Designing a nanobody against a Hymenobacteraceae Rieske domain

The target is a Rieske domain-containing protein from Hymenobacteraceae, and the sequence used here may be just one domain of it.

Target sequence: MLTGFVACDETTDNPIIPNVLVNEQINLTNIQYNALRRDNGYVYLKSGVKGIILLHKTGDTYAAFERNCPYRPFDDCAQVSMDPSGFFMSDSCCQSVFDLNGFVTGGPSPYPLKQYSTSLTGNLLYINN

Starting nanobody: QVQLQESGGGLVQAGGSLRLSCAASGSIISRNIPGWYRQAPGKQRELVAAINYDGLTNYANSVKGRFTISRDNAANTVYLQMNSLKPEDTAVYYCNVVKLRPGQRIKEYWGQGTQVTVSS

The site is mostly loops. One stretch of the target runs from Asp83 through Ser85 to Phe87 and Phe88, another spans Val104 to Gly107, and a third contributes Arg38. Strands supply Ser90, Gln95 and Val97.

All structures and outcomes here are computed predictions, and none comes from a binding experiment. Each mutant is compared with the parent, the best design up to that point. Mutations are always in the nanobody, whose residues are numbered sequentially, without an antibody numbering scheme.

1. Problem: What happens when CDR2 takes Thr57 to Ile and Asn58 to Asp? Solution: The predicted effect is strongly negative. In the parent, Thr57 only grazes the target's Phe87, while Asn58 rests against that ring and hydrogen-bonds to the target's Ser85 backbone. Aspartate lacks the amide NH2 that could donate such a bond. That explanation is tentative, since the mutant has no reliable modelled pose.

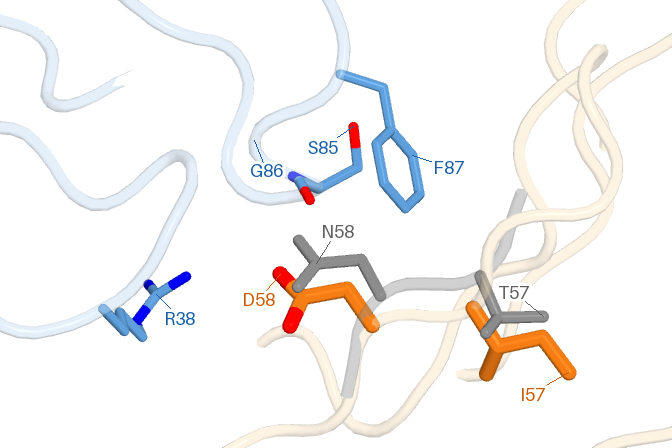
Asn58 to Asp and Thr57 to Ile near the target's Ser85 and Phe87, with old side chains gray, new ones orange and target residues blue. Each close-up shows one of several predicted models, with close polar atoms joined by dashes; the discussion ignores those that don't recur across predictions.

2. Problem: How do Leu56 to Asp in CDR2 and Glu108 to Tyr in CDR3 fare? Solution: The mutant outperforms the parent in silico. Glu108 sits near the like-charged Asp83 of the target, whereas tyrosine hydrogen-bonds to it. Trading repulsion for a bond plausibly outweighs position 56 loosening its hold on the target's Phe87, though neither mutation is tested alone. Both carry forward.

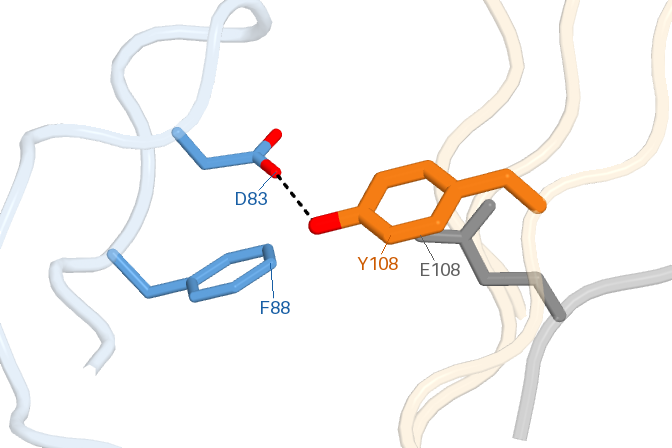
Glu108 to Tyr beside the target's Asp83 and Phe88.

3. Problem: What about Tyr59 to Ile in CDR2 with Val98 to Ser in CDR3? Solution: This pair is expected to reduce affinity. Position 59 gives up a faint contact with the target's Arg38. Ser98 still meets the target's Phe88, but a small polar group probably suits that ring less than valine. The nanobody's Ile106 also loses its backbone hydrogen bond to the target's Gln95, while its Gln104 gains one to the target's Gly107.

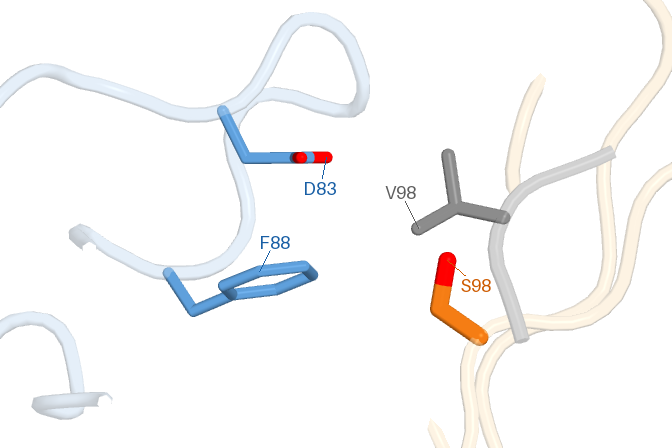
Val98 to Ser with the target's Asp83 and Phe88.

4. Problem: Where do Asn58 to Lys in CDR2 and Arg105 to Thr in CDR3 lead? Solution: The mutant badly underperforms in silico. Threonine keeps arginine's contact with the target's Gln95. Lys58 lies against the target's Ser85 and Phe87 without asparagine's hydrogen bond. The pose shifts and the nanobody's bonds to the target's Asp83 and Gln95 disappear, which new contacts elsewhere apparently cannot offset.

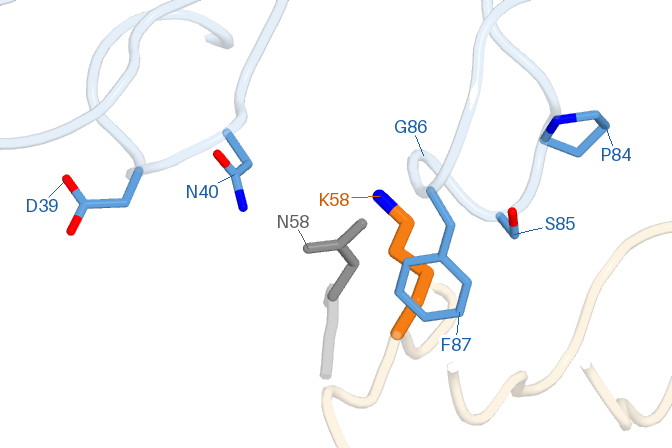
Asn58 to Lys near the target's Pro84, Ser85 and Phe87.

5. Problem: What follows from Asp56 to Val in CDR2 and Ile106 to Thr in CDR3? Solution: They are predicted to be highly deleterious. Position 56 only brushes the target's Phe87 either way. Thr106 keeps the backbone hydrogen bond to the target's Gln95 but loses isoleucine's contact with the target's Val97, suggesting that this spot needs a larger nonpolar side chain.

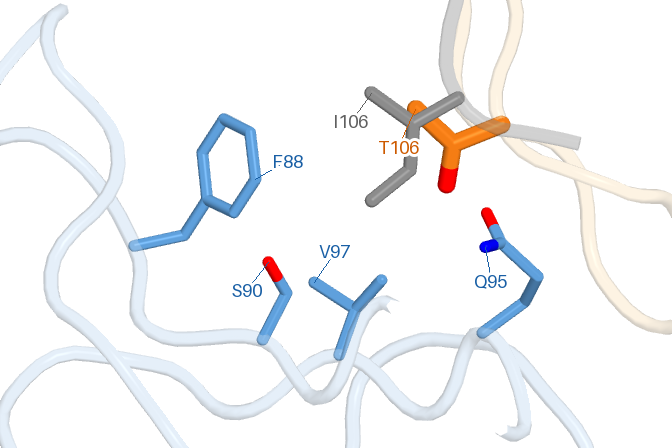
Ile106 to Thr among the target's Phe88, Gln95 and Val97.

6. Problem: How does CDR3 respond to Arg105 to Leu and Tyr108 to Ser? Solution: The predicted effect is negative. Leucine rests against the target's Gln95, as arginine does. Ser108 seems too short to reach the target's Asp83, and the loss of tyrosine's hydrogen bond is the likelier cost.

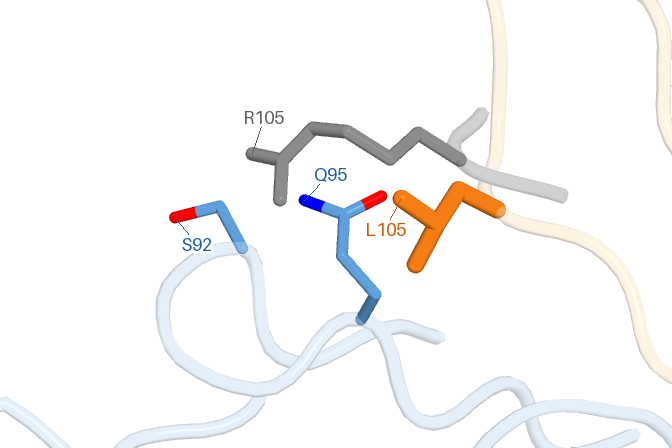
Arg105 to Leu beside the target's Ser92 and Gln95.

7. Problem: What do Asn58 to Arg in CDR2 and Val98 to Pro in CDR3 do? Solution: A large drop in affinity is expected. Arg58 contacts the target's Asn40 and Phe87 but forfeits the hydrogen bond to its Ser85. Pro98 still touches the target's Phe88, though proline's constrained backbone may disturb CDR3. Consistent with that, the loop loses its bonds to the target's Gln95 and Asp83, even as it gains one to Gly107.

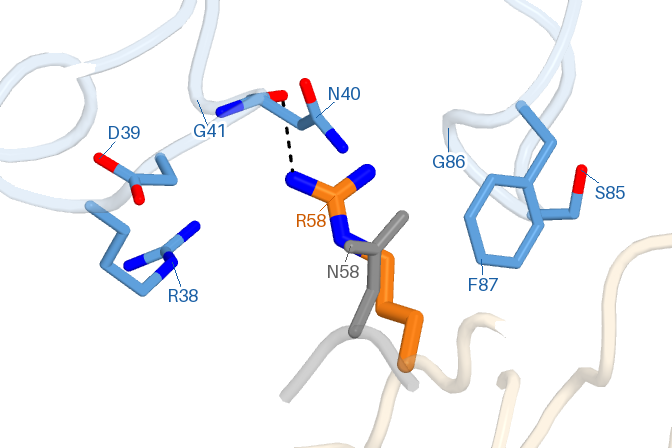
Asn58 to Arg near the target's Asn40, Ser85 and Phe87.

8. Problem: What is the effect of Ile51 to Lys in CDR2 and Leu100 to Asp in CDR3? Solution: The mutant underperforms by a wide margin in silico. Position 51 remains marginal to the target's Phe87. Leu100 nestles against the target's Phe88 and Val97, whereas aspartate only skims Val97. A short, charged side chain is probably a poor match for this greasy patch.

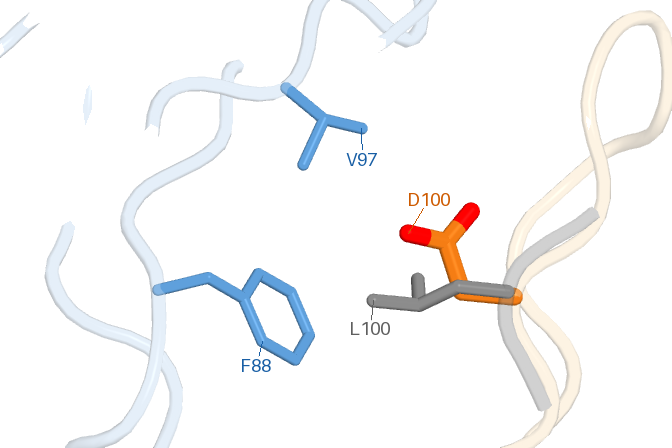
Leu100 to Asp facing the target's Phe88 and Val97.

9. Problem: How do Val98 to Ala and Arg105 to Gly, both in CDR3, compare with the parent? Solution: The pair is predicted to be deleterious. Ala98 still reaches the target's Phe88, with less surface to offer. Glycine retains little of arginine's contact with the target's Gln95, and the nanobody's Ile106 loses its backbone bond there. Reduced packing and a floppier loop may both contribute.

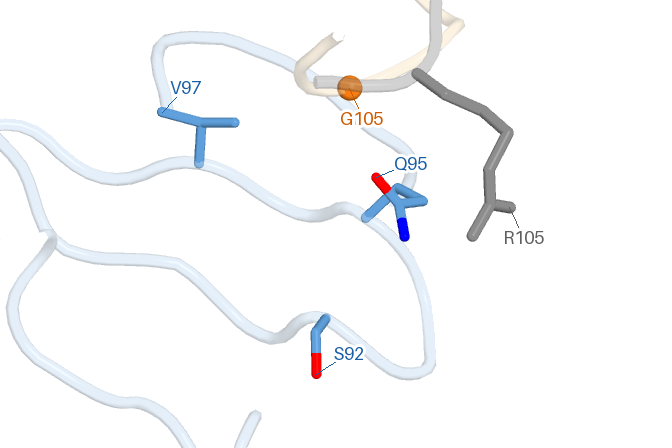
Arg105 to Gly near the target's Gln95 and Val97.

10. Problem: What comes of Val98 to Ile and Leu100 to Ile in CDR3? Solution: Together they are expected to enhance affinity. Both positions stay against the target's Phe88, and Ile100 keeps leucine's contact with the target's Val97 while adding its Thr105. The nanobody's Gln104 gains a backbone bond to the target's Gly107, although its Ala50 leaves the target's Ser85. The isoleucines appear to fit this largely nonpolar surface more fully, and both enter the parent.

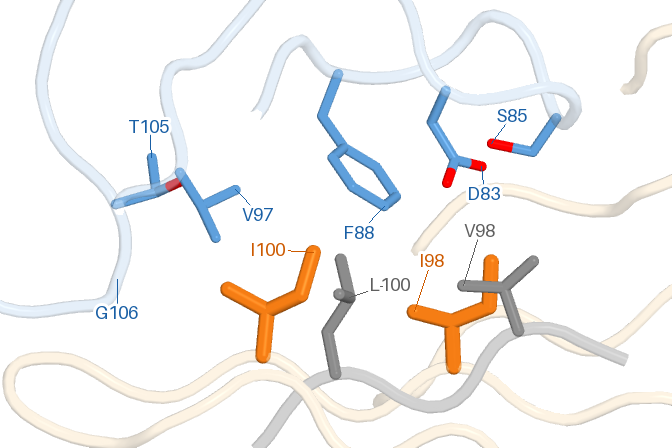
Leu100 to Ile and Val98 to Ile with the target's Phe88, Val97 and Thr105.

11. Problem: What happens with Gln104 to Pro and Tyr108 to Gly in CDR3? Solution: The predicted effect is sharply negative. Proline, which has no backbone NH, loses glutamine's bond to the target's Gly107, and glycine cannot replace tyrosine's bond to the target's Asp83. The nanobody's Ile100 also leaves the target's Val97 and Thr105. New framework contacts with the target's Pro84 and Ser85 do not seem to compensate.

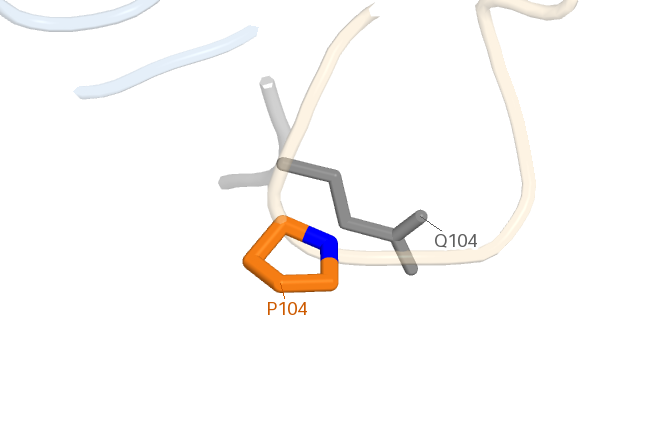
Gln104 to Pro, with the old binder laid onto the new pose and no target residue close enough to draw.

12. Problem: How do Ala50 to Ser in CDR2 and Ile100 to Val in CDR3 perform? Solution: The mutant greatly underperforms in silico. Ser50 keeps alanine's contact with the target's Phe87 and adds a hydrogen bond to its Ser85 backbone. Val100 holds the target's Phe88 and Val97 but no longer reaches its Thr105. Lost packing or the cost of burying a hydroxyl could be responsible, but the contacts hardly explain so large a fall.

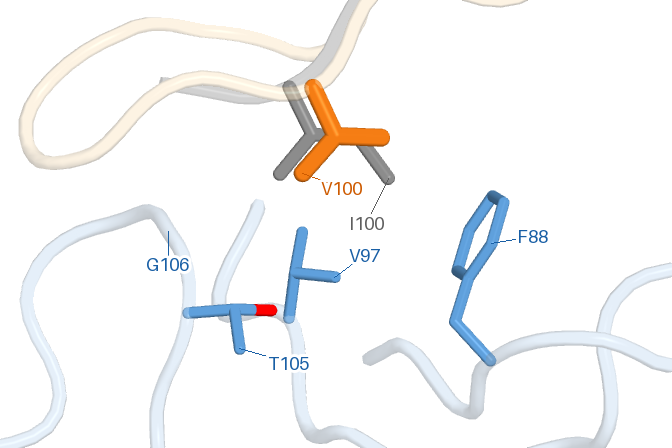
Ile100 to Val with the target's Phe88, Val97 and Thr105.

13. Problem: What do Pro102 to Leu and Tyr108 to Arg bring to CDR3? Solution: They are predicted to be beneficial. Proline only grazes the target, whereas Leu102 lies against the target's Val104 and Thr105 and bonds backbone to backbone with the latter, perhaps through its newly available NH. The nanobody's Gly103 gains a backbone bond to the target's Gly107. Arg108 replaces tyrosine's hydrogen bond to the target's Asp83 with a salt bridge. Either mutation could help, and both carry forward.

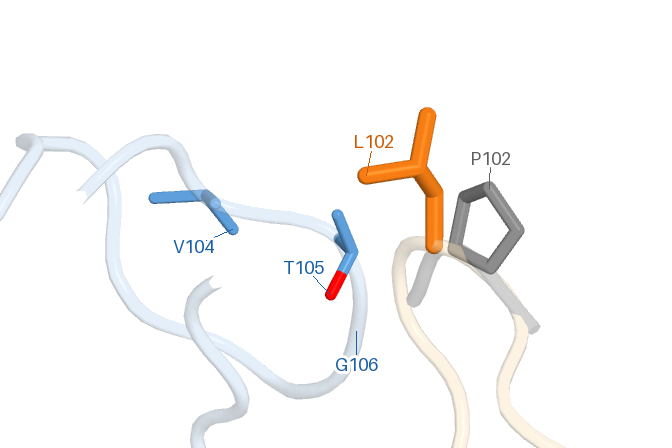
Pro102 to Leu beside the target's Val104, Thr105 and Gly106.

14. Problem: What about Ile33 to Trp in CDR1 with Asp56 to Met in CDR2? Solution: This combination is expected to reduce affinity greatly. Ile33 touches both Phe87 and Phe88 of the target, while tryptophan keeps only Phe87, perhaps being too bulky to fit against both. The nanobody's Ile100 also loses the target's Thr105. Position 56 remains peripheral.

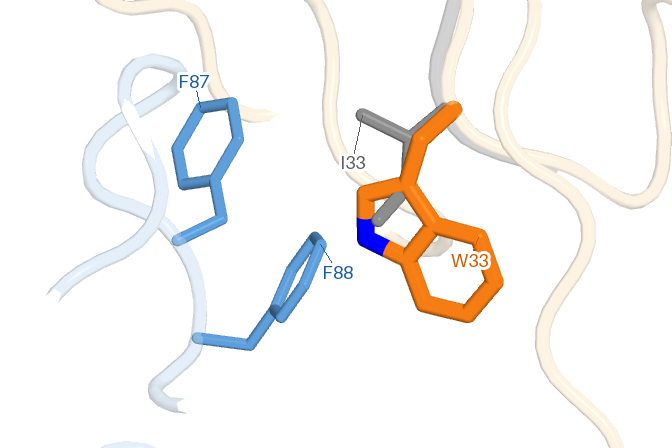
Ile33 to Trp next to the target's Phe87 and Phe88.

15. Problem: Where do Asn58 to Tyr in CDR2 and Gly103 to Met in CDR3 leave the design? Solution: It underperforms the parent in silico. Met103 preserves glycine's backbone bond to the target's Gly107. Tyr58 covers the target's Ser85 and Phe87 but lacks asparagine's hydrogen bond, which is the most visible explanation.

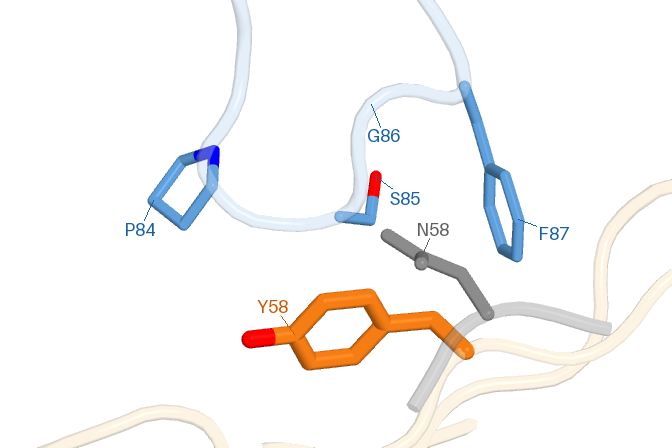
Asn58 to Tyr near the target's Ser85 and Phe87.

16. Problem: How does CDR3 take Ile98 to Ser and Gly103 to Pro? Solution: The pair is predicted to be severely deleterious. Ser98 stays against the target's Phe88 and adds a hydrogen bond to its Asp83. Pro103, however, loses the backbone bond to the target's Gly107, and the nanobody's Ile100 and Leu102 lose their packing along the same target loop. Proline may bend CDR3 away, and gains near the target's Ser85 do not rescue the mutant.

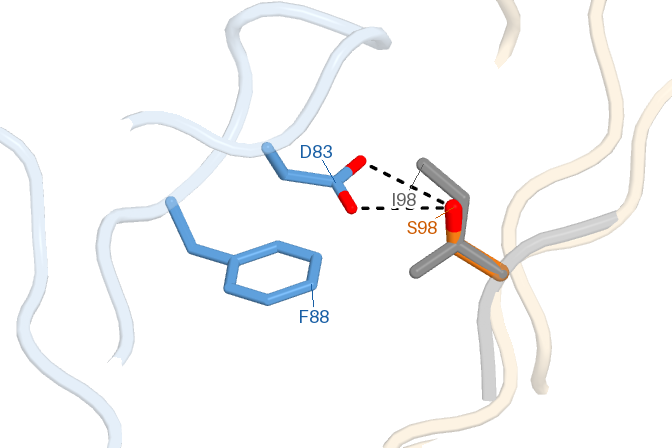
Ile98 to Ser with the target's Asp83 and Phe88, the old binder laid onto the new pose.

17. Problem: What results from Ile98 to Trp and Leu102 to Ala in CDR3? Solution: The predicted effect is large and negative. Ala102 keeps the backbone bond to the target's Thr105 but sheds leucine's packing against that residue and the neighbouring Val104. Trp98 still contacts the target's Phe88, yet the nanobody's Arg108 loses its salt bridge, possibly through crowding.

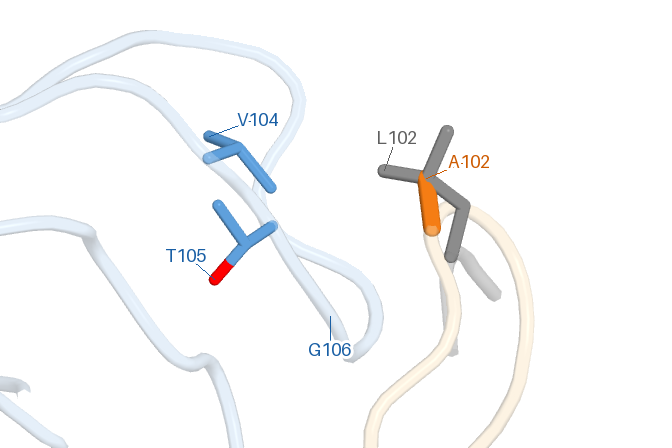
Leu102 to Ala beside the target's Val104 and Thr105.

18. Problem: What do Arg105 to Pro and Ile106 to Leu do in CDR3? Solution: They are predicted to be about neutral. Proline keeps arginine's contact with the target's Gln95. Leu106 retains the target's Val97 and adds its Phe88, but CDR3 loses the backbone bonds from positions 106 and 103. Extra packing may balance those losses. The parent stays unchanged.

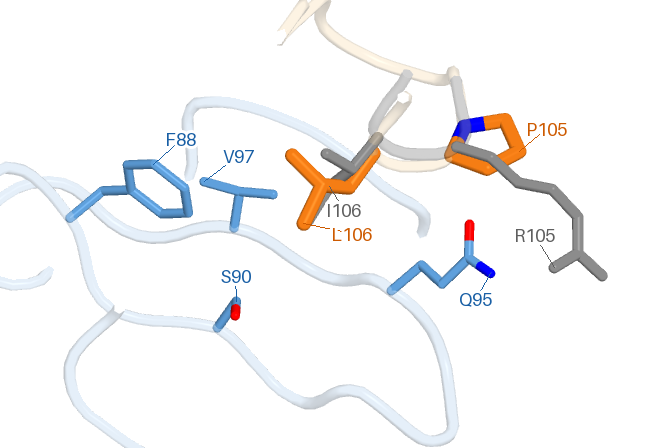
Ile106 to Leu and Arg105 to Pro near the target's Phe88, Gln95 and Val97.

The best design overall is mutant 13, which far outperforms the starting nanobody in silico and has a confidently modelled interface. It carries Leu56 to Asp, Val98 to Ile, Leu100 to Ile, Pro102 to Leu and Glu108 to Arg, the last by way of tyrosine.

Final nanobody: QVQLQESGGGLVQAGGSLRLSCAASGSIISRNIPGWYRQAPGKQRELVAAINYDGDTNYANSVKGRFTISRDNAANTVYLQMNSLKPEDTAVYYCNVIKIRLGQRIKRYWGQGTQVTVSS

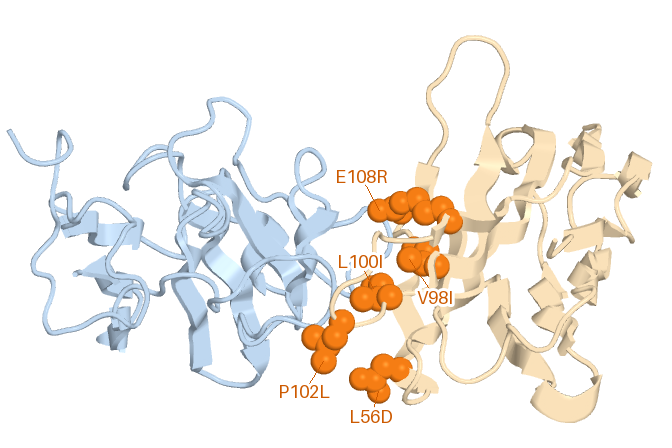
The final complex, with the target pale blue, the binder pale orange and side chains that differ from the start as orange spheres.

So what does this target want? Mutations come in pairs, so single-position lessons are inferences. The predictions favor medium-sized aliphatic side chains over the target's Phe87, Phe88 and Val97: isoleucine at nanobody positions 33, 98 and 100, and isoleucine or leucine at 106. They also favor Leu102 against the target's Val104 and Thr105, with the backbone of nanobody residues 102 to 104 free to bond along that loop. On the polar side, they favor Asn58 for the target's Ser85 backbone and a partner for the target's Asp83 at position 108, with arginine in the best design.

The predictions argue against replacing Asn58, putting an acid or a very short side chain at 108, shrinking the aliphatic residues or making them polar, and placing tryptophan at 33 or 98. Proline appears tolerated at 105, but the mutants carrying it at 98, 103 or 104 all fare far worse in silico.